The target was a WYL domain-containing protein from Secundilactobacillus.

Target sequence: MLPGGKKINYKFRYWAYPQTALDKLPNSRVTHTYPDGSVDIEGADLGAQGALLWVLSQGKNLKVIRPQSLVDLVKANLKATLAFYEDDAE

Starting minibinder sequence: MSEAIRRLIERIEELGEEVGLRQDARDAIETIMAQAESEEEAEARLRSVLIALENMKKAEEEQS

This is the structural model for those sequences.
Amino acid sequence: MLPGGKKINYKFRYWAYPQTALDKLPNSRVTHTYPDGSVDIEGADLGAQGALLWVLSQGKNLKVIRPQSLVDLVKANLKATLAFYEDDAE
Amino acid sequence: MSEAIRRLIERIEELGEEVGLRQDARDAIETIMAQAESEEEAEARLRSVLIALENMKKAEEEQS
């Protein structure tokens, strides 16, 4: 676990119902609302590993804006998942 | 529920327990199952979660 138990301060853009994210993320708040109805949600002190799992569970409904370390983890995960489906080795 | 999805869920819960993220893993499963519009979508999103957990476990094993 690299670095284990790390807490992050985060910003996500969220396209699903905002209350779903606010209910899941303790002490989070909406900091911006976009014309398409999506929102920025910010908060602090979130466990990085749990955040990754929840972010991935949201699929295309959520974009990680920061921290970059979380962005990089999501991108690596999505590449690995996509490669699984693009690999025709049966 | 398909067997593939059942196996993914069981593995995700097992790994979540092993890395100390039991509730986070359960919450991710519940979210995916509630939101996915097809079994194919659910399977793909569950696999993404599983990959993350596998990497976390691998990182723990390599700490020594």
């Amino acid at each position: 676990m690299l670095p284990g138990g790390k807490k992050i301060n985060y910003k996500f853009r969220y396209w699903a119902y905002p209350q779903t994210a606010l209910d899941k993320l303790p002490n989070s708040r909406v900091t911006h609302t976009y014309p398409d109805g999506s929102v920025d949600i910010e908060g602090a002190d979130l466990g990085a590993q749990g955040a990754l799992l929840w972010v991935l569970s949201q699929g295309k409904n959520l974009k990680v804006i920061r921290p970059q370390s979380l962005v990089d983890l999501v991108k690596a995960n999505l590449k690995a998942t996509l490669a699984f489906y693009e690999d025709d080795a049966e | 529920m398909s067997e593939a999805i059942r196996r993914l869920i069981e593995r995700i819960e097992e790994l979540g327990e092993e890395v100390g993220l039991r509730q986070d893993a359960r919450d991710a499963i519940e979210t995916i199952m509630a939101q996915a519009e097809s079994e194919e979508e659910a399977e793909a999103r569950l696999r993404s979660v599983l990959i993350a957990l596998e990497n976390m476990k691998k990182a723990e094993e390599e700490q020594s």

Every structure and outcome that follows was predicted by a computational model, and none was verified by measurement.

## Variant 1: p.Ile51Met

We begin on binder helix 3, where Ile51 lay against target Ala80 and Thr81. The change p.Ile51Met was predicted to be deleterious. Methionine kept Ala80 but traded Thr81 for target Phe84, suggesting that branched isoleucine fitted this patch better than a flexible chain.

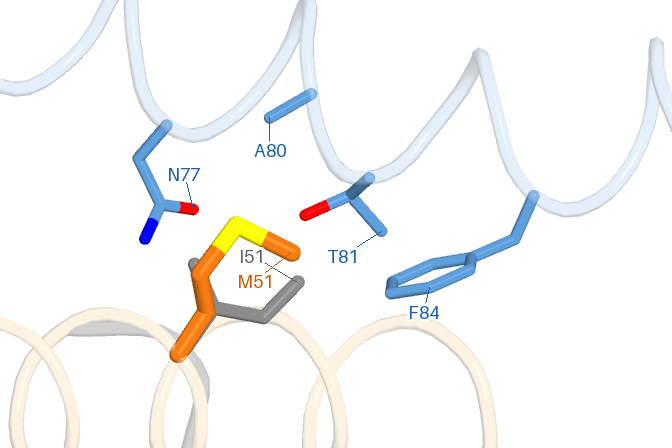
The change p.Ile51Met, with the old side chain gray, the new one orange, and target Asn77, Ala80, Thr81 and Phe84 blue. The close-ups each come from a single predicted structure, whose polar contacts are dashed; some don't hold up in repeat predictions, and the text doesn't count them.

## Variant 2: p.Asp24Gly

On helix 2, p.Asp24Gly removed a side chain that rested on target Gly50. The predicted effect was neutral, so the parent, our best design so far, stayed. Glycine only grazed target Leu53, while binder Ser48 gained target Thr81. The aspartate apparently contributed little.

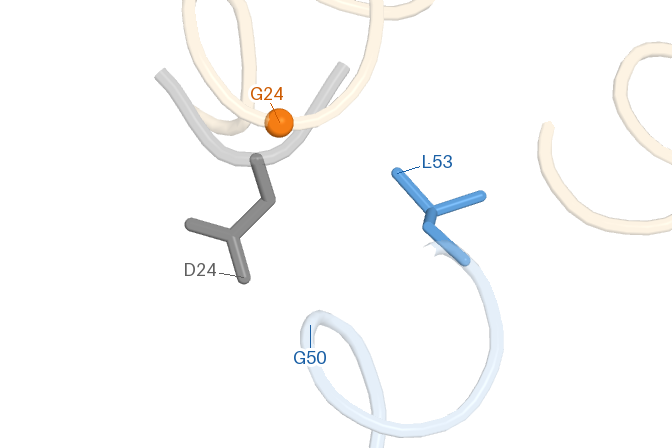
The change p.Asp24Gly beside target Gly50 and Leu53.

## Variant 3: p.Ser48Thr and p.Ala59Glu

Both changes fell on helix 3, where Ser48 hydrogen-bonded to target Asn77 and Ala59 brushed target Met1. The pair scored level with the parent and was dropped. Thr48 leaned on target Leu56 and Asn77 and hydrogen-bonded to Thr81, perhaps an even exchange. Glu59 scarcely reached target Gln49.

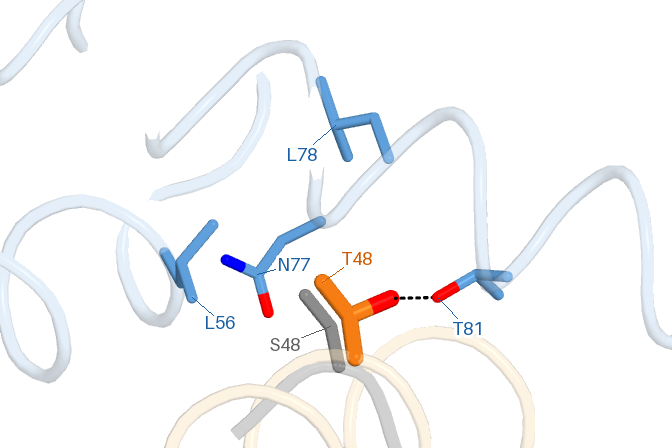
The change p.Ser48Thr among target Leu56, Asn77, Leu78 and Thr81.

## Variant 4: p.Ala52Val

Next, p.Ala52Val enlarged a helix 3 residue that sat against target Leu52. It was expected to reduce affinity sharply. The model could not place this binder with confidence, so there were no contacts to interpret, but valine plausibly needed more room than the site offered.

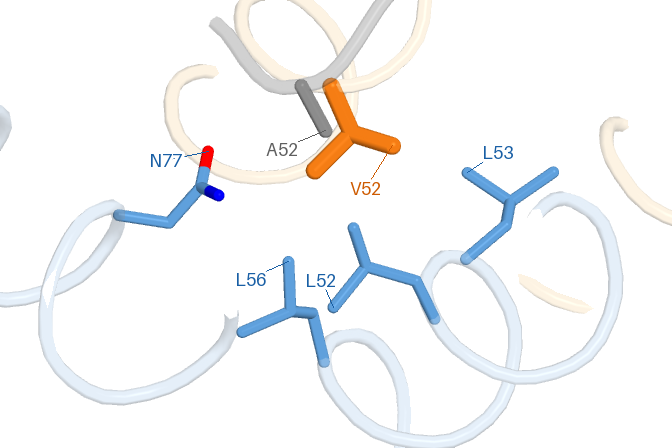
The change p.Ala52Val with target Leu52, Leu53, Leu56 and Asn77.

## Variant 5: p.Glu61Ala

Glu61, near the end of helix 3, had no lasting contact with the target. Replacing it with alanine was predicted to be neutral. Alanine found no partner either, as befits a position outside the interface, although binder Gln35 gained a hydrogen bond to target Asn61.

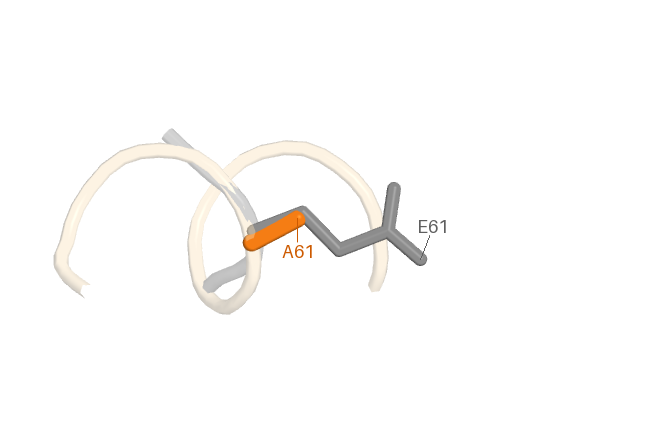
The change p.Glu61Ala, with no target residue near enough to draw.

## Variant 6: p.Thr31Phe and p.Ser48His

Here rings replaced Thr31, which touched target Ser57 from helix 2, and Ser48, the partner of target Asn77. The variant scored far below the parent. Phe31 met target Thr20 and Gln58, His48 met target Thr81 without the bonds to Asn77, and binder Arg47 lost target Phe84. The bulk may have displaced the binder, though neither change was isolated.

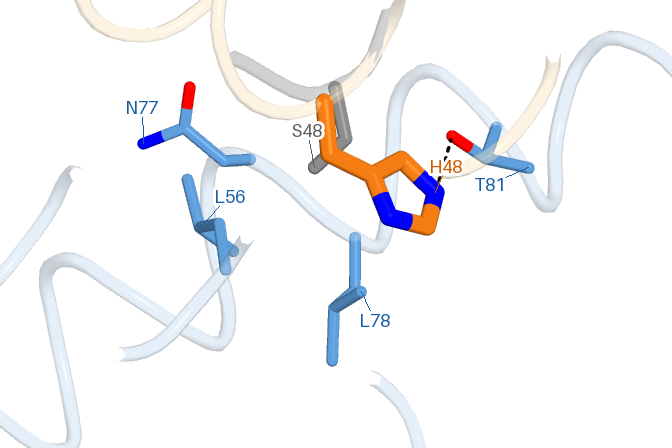
The change p.Ser48His among target Leu56, Asn77, Leu78 and Thr81.

## Variant 7: p.Leu21Ser

In a binder loop, p.Leu21Ser replaced a leucine lying across target Gln49 and Leu53. No real shift in affinity was expected. Serine hydrogen-bonded to Gln49 and binder Asp24 picked up target Leu53, which may have compensated for the missing leucine.

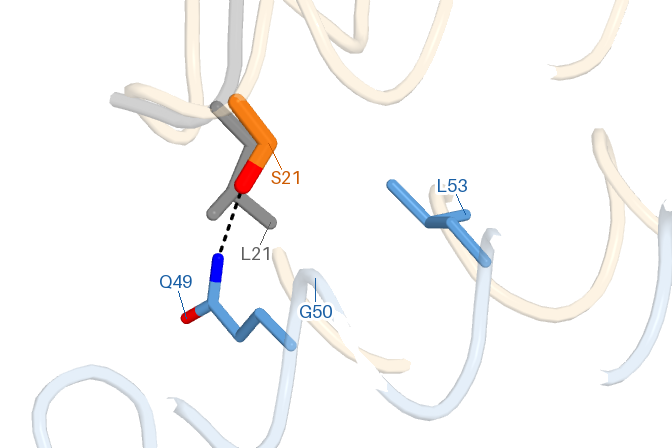
The change p.Leu21Ser near target Gln49, Gly50 and Leu53.

## Variant 8: p.Val49Ile

Back on helix 3, Val49 only skimmed target Leu53 and Leu56, and p.Val49Ile lengthened it by one carbon. This was predicted to be beneficial, and the variant became the parent. Isoleucine settled against both leucines, and binder Ser48 gained target Thr81. The extra carbon probably filled a hydrophobic gap.

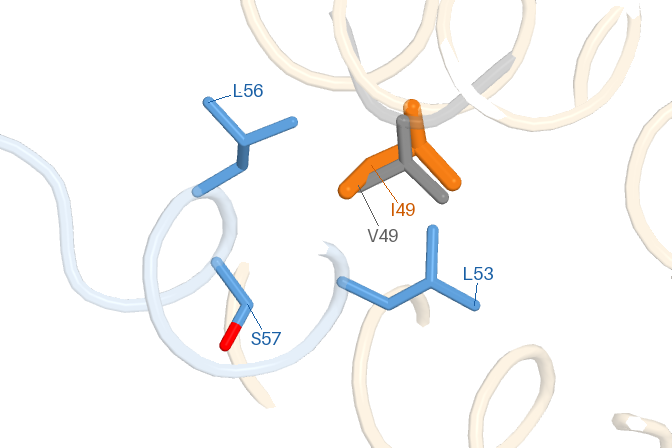
The change p.Val49Ile facing target Leu53, Leu56 and Ser57.

## Variant 9: p.Ser48Ala

With Ile49 in place, p.Ser48Ala took the hydroxyl from a residue that bonded to target Asn77 and touched Thr81. The variant scored about the same as the parent. Alanine preserved the backbone hydrogen bond and the Thr81 contact, so the hydroxyl seemed dispensable. Elsewhere, binder Asp24 lost a salt bridge to target Lys24.

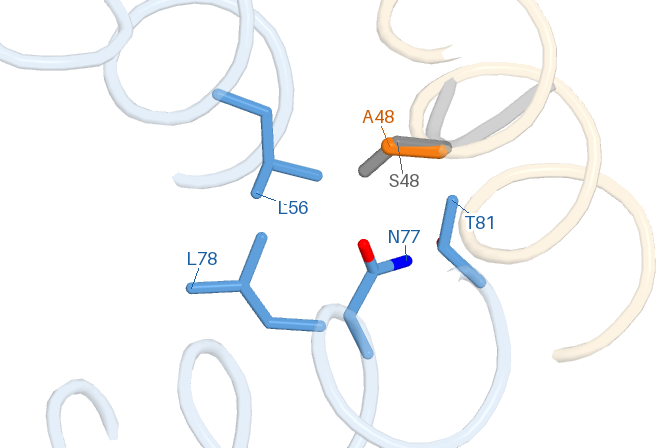
The change p.Ser48Ala among target Leu56, Asn77, Leu78 and Thr81.

## Variant 10: p.Gln63Met

At the tip of helix 3, Gln63 made glancing contact with target Met1. The prediction for p.Gln63Met was neutral. The new methionine held no steady contact, suggesting that this position mattered little.

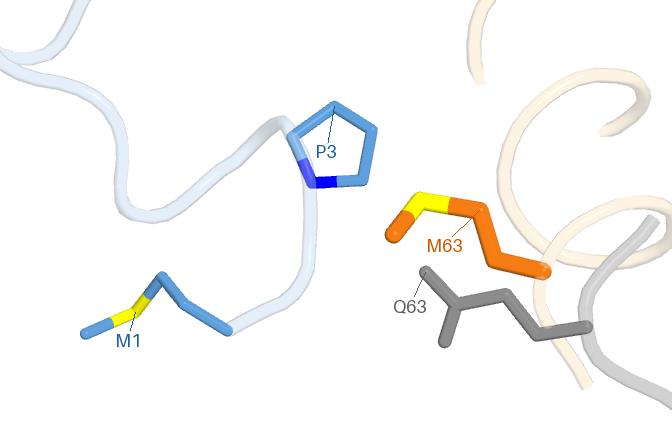
The change p.Gln63Met near target Met1 and Pro3.

## Variant 11: p.Leu53Trp

The binder's own Leu53, on helix 3, rested against target Leu53. With p.Leu53Trp, a large loss of affinity was predicted. Tryptophan kept that contact and hydrogen-bonded to target Gln49, but binder Leu21 and Ile49 both lost target Leu53. The big ring likely disrupted more packing than the new contacts could repay.

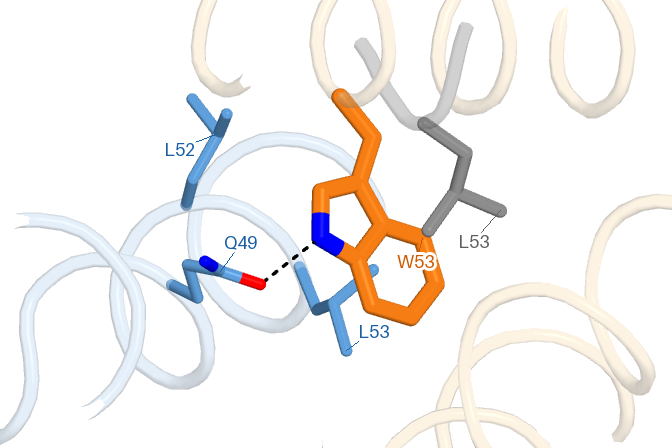
The change p.Leu53Trp against target Gln49, Leu52 and Leu53.

## Variant 12: p.Ile32Val and p.Glu43Lys

This pair shortened Ile32, which touched target Ser57 from helix 2, and reversed the charge of Glu43, which grazed target Tyr85 from helix 3. It scored below the parent. Val32 kept Ser57, and Lys43 had no stable partner. Despite gains elsewhere, binder Ile49 lost target Leu53 and Leu56, a plausible cause that cannot be assigned to either change.

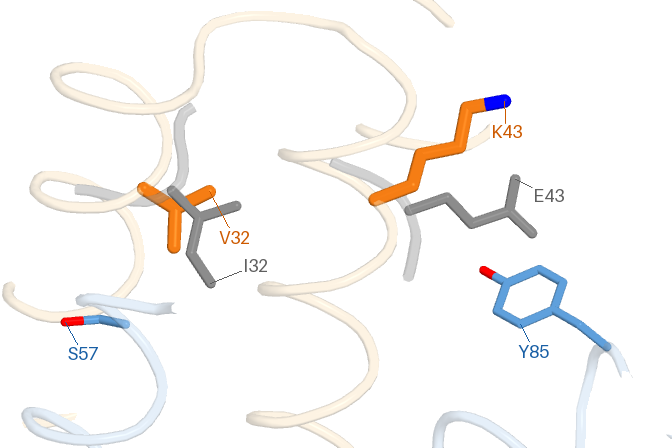
The changes p.Ile32Val and p.Glu43Lys with target Ser57 and Tyr85.

## Variant 13: p.Glu43Trp

Then p.Glu43Trp altered that same glutamate, at the fringe of target Tyr85, on its own. It was predicted to be strongly deleterious. Tryptophan touched Tyr85 just as faintly, so the contacts did not explain the result.

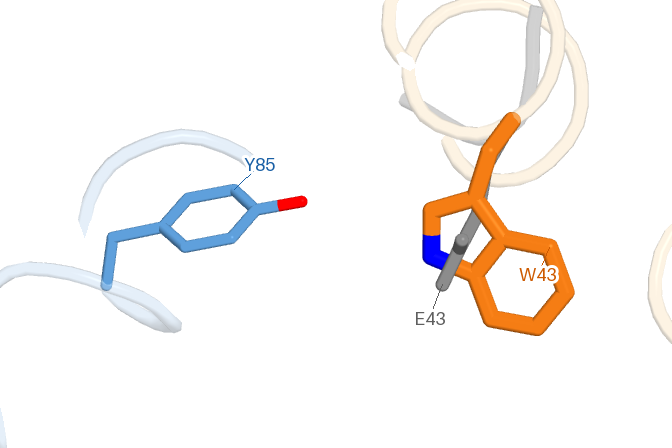
The change p.Glu43Trp beside target Tyr85.

## Variant 14: p.Ala28Asn and p.Glu43Leu

Ala28, on helix 2, lightly touched target Leu53 and Ser57, as Glu43 did target Tyr85. Changing both was expected to reduce affinity greatly. Asn28 pressed on target Trp54 and Ser57, while Leu43 found no lasting partner. Binder Gln35 gained hydrogen bonds, but Leu21, Thr31 and Ala44 lost target Leu53, Ser57 and Tyr85, respectively. Either change might have shifted the binder.

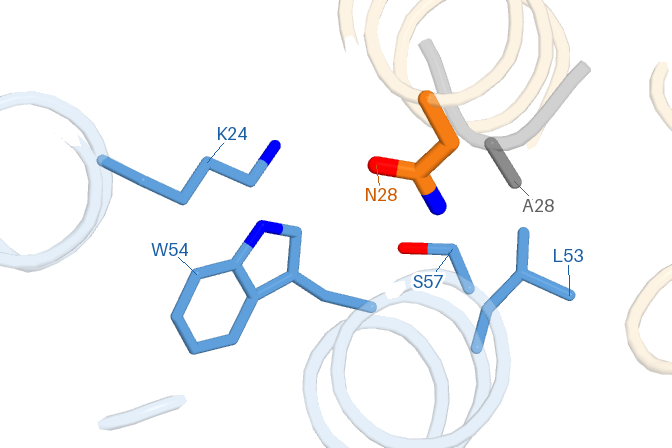
The change p.Ala28Asn with target Lys24, Leu53, Trp54 and Ser57.

## Variant 15: p.Ala44Pro and p.Lys58Arg

On helix 3, Ala44 lay against target Tyr85, whereas Lys58 had no regular target contact. Together, these changes were expected to enhance affinity, and both were carried forward. Pro44 kept Tyr85, Arg58 remained free, and binder Ala52 lost target Leu52, so the contacts offered no clear explanation. Proline may have suited the aromatic ring, but neither change was tested alone.

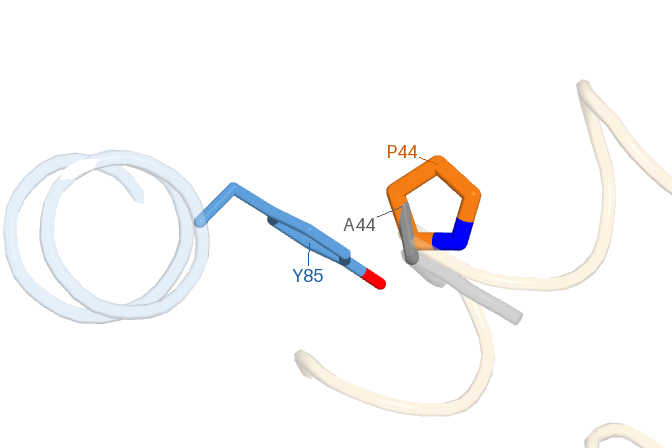
The change p.Ala44Pro beside target Tyr85.

## Variant 16: p.Asp27Glu

On helix 2, p.Asp27Glu lengthened an acid that formed a salt bridge with target Lys24. It scored on a par with the new parent and was not kept. Glutamate made the same bridge, so charge probably mattered more than length.

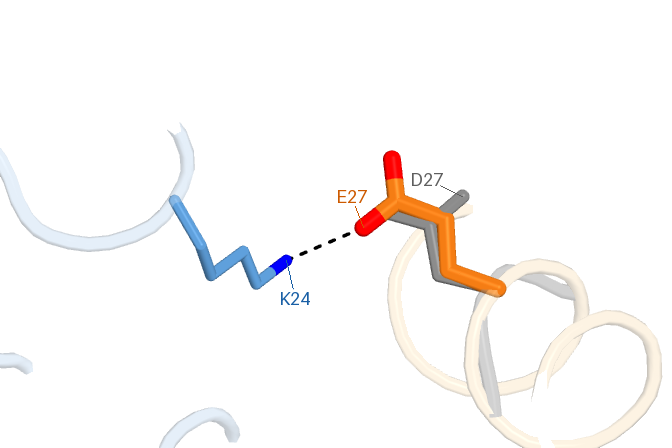
The change p.Asp27Glu opposite target Lys24.

## Variant 17: p.Ala28Met and p.Ala59Leu

Two alanines grew here: Ala28, which skimmed target Leu53 and Ser57, and Ala59, which by now rested on target Met1. The combination was predicted to be deleterious. Met28 engaged target Leu53, Trp54 and Ser57, but Leu59 left Met1. Binder Leu21 lost target Gln49 and Leu53, and Asp24 lost target Gly50. Crowding at position 28 would fit both variants tried there, though each carried a second change.

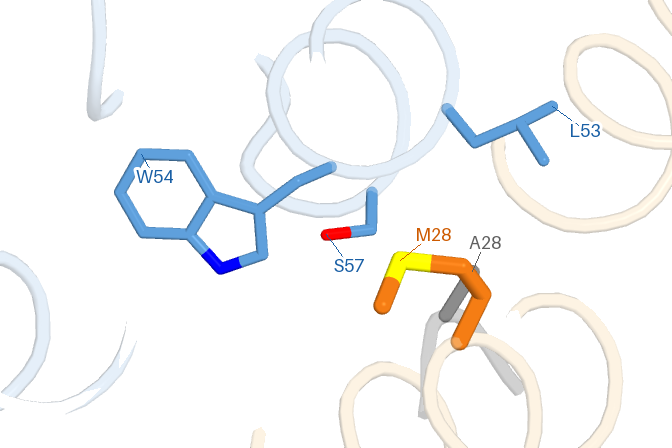
The change p.Ala28Met with target Leu53, Trp54 and Ser57.

## Variant 18: p.Ser48Thr and p.Ile49Val

These changes replaced Ser48, which bonded to target Asn77 and touched Thr81, and Ile49, which nestled against target Leu53 and Leu56. The variant scored below the parent. Thr48 again hydrogen-bonded to Thr81, while Val49 hardly reached the leucines. Since threonine had been tolerated earlier, the return to valine was the likelier cause.

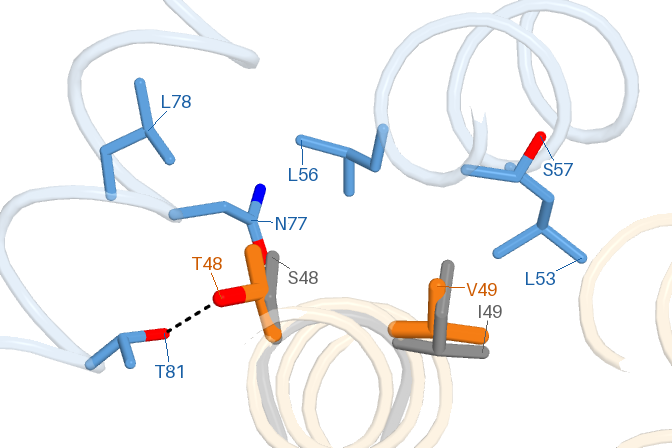
The changes p.Ser48Thr and p.Ile49Val with target Leu53, Leu56, Asn77 and Thr81.

## What the predictions favored

The best design was variant 15, carrying p.Ala44Pro, p.Val49Ile and p.Lys58Arg. It scored above the starting binder, and its interface was predicted with confidence.

Final sequence: MSEAIRRLIERIEELGEEVGLRQDARDAIETIMAQAESEEEAEPRLRSILIALENMKRAEEEQS

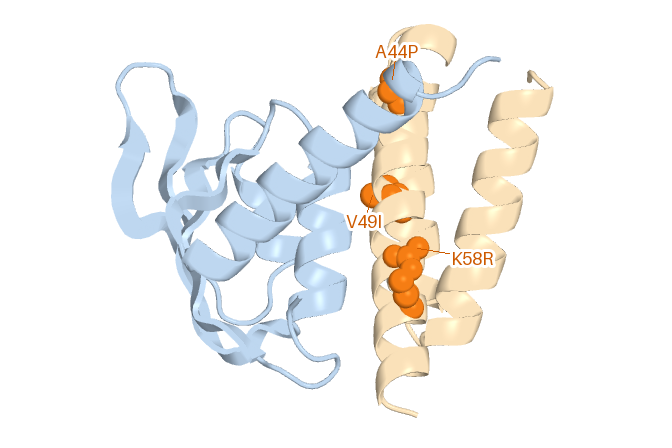
The whole final complex, with the target pale blue, the binder pale orange, and side chains that differ from the start as orange spheres.

So what did this target want? The predictions favored closely fitted hydrophobic side chains on binder helix 3: isoleucine at 49 against target Leu53 and Leu56, isoleucine at 51 against target Ala80 and Thr81, and leucine at 53. Binder Met56, never varied, also covered target Leu52 and Leu53. Proline at 44, beside target Tyr85, was favored in company with arginine at 58.

Around that core, a small residue at binder position 48 sufficed beside target Asn77, and either acid at 27 paired with target Lys24. Binder Thr31, Ile32 and Arg45 held target Ser57, and Arg47 lay on target Phe84. Binder positions 21, 24, 61 and 63 tolerated the changes tried.

The predictions argued against enlarging binder Ala52 or Leu53 and, less certainly, against bulk at 28, 31 or 48. Every variant that replaced Glu43 also scored lower, for unclear reasons. Above all, a bigger side chain with new contacts was not favored when its neighbors lost theirs.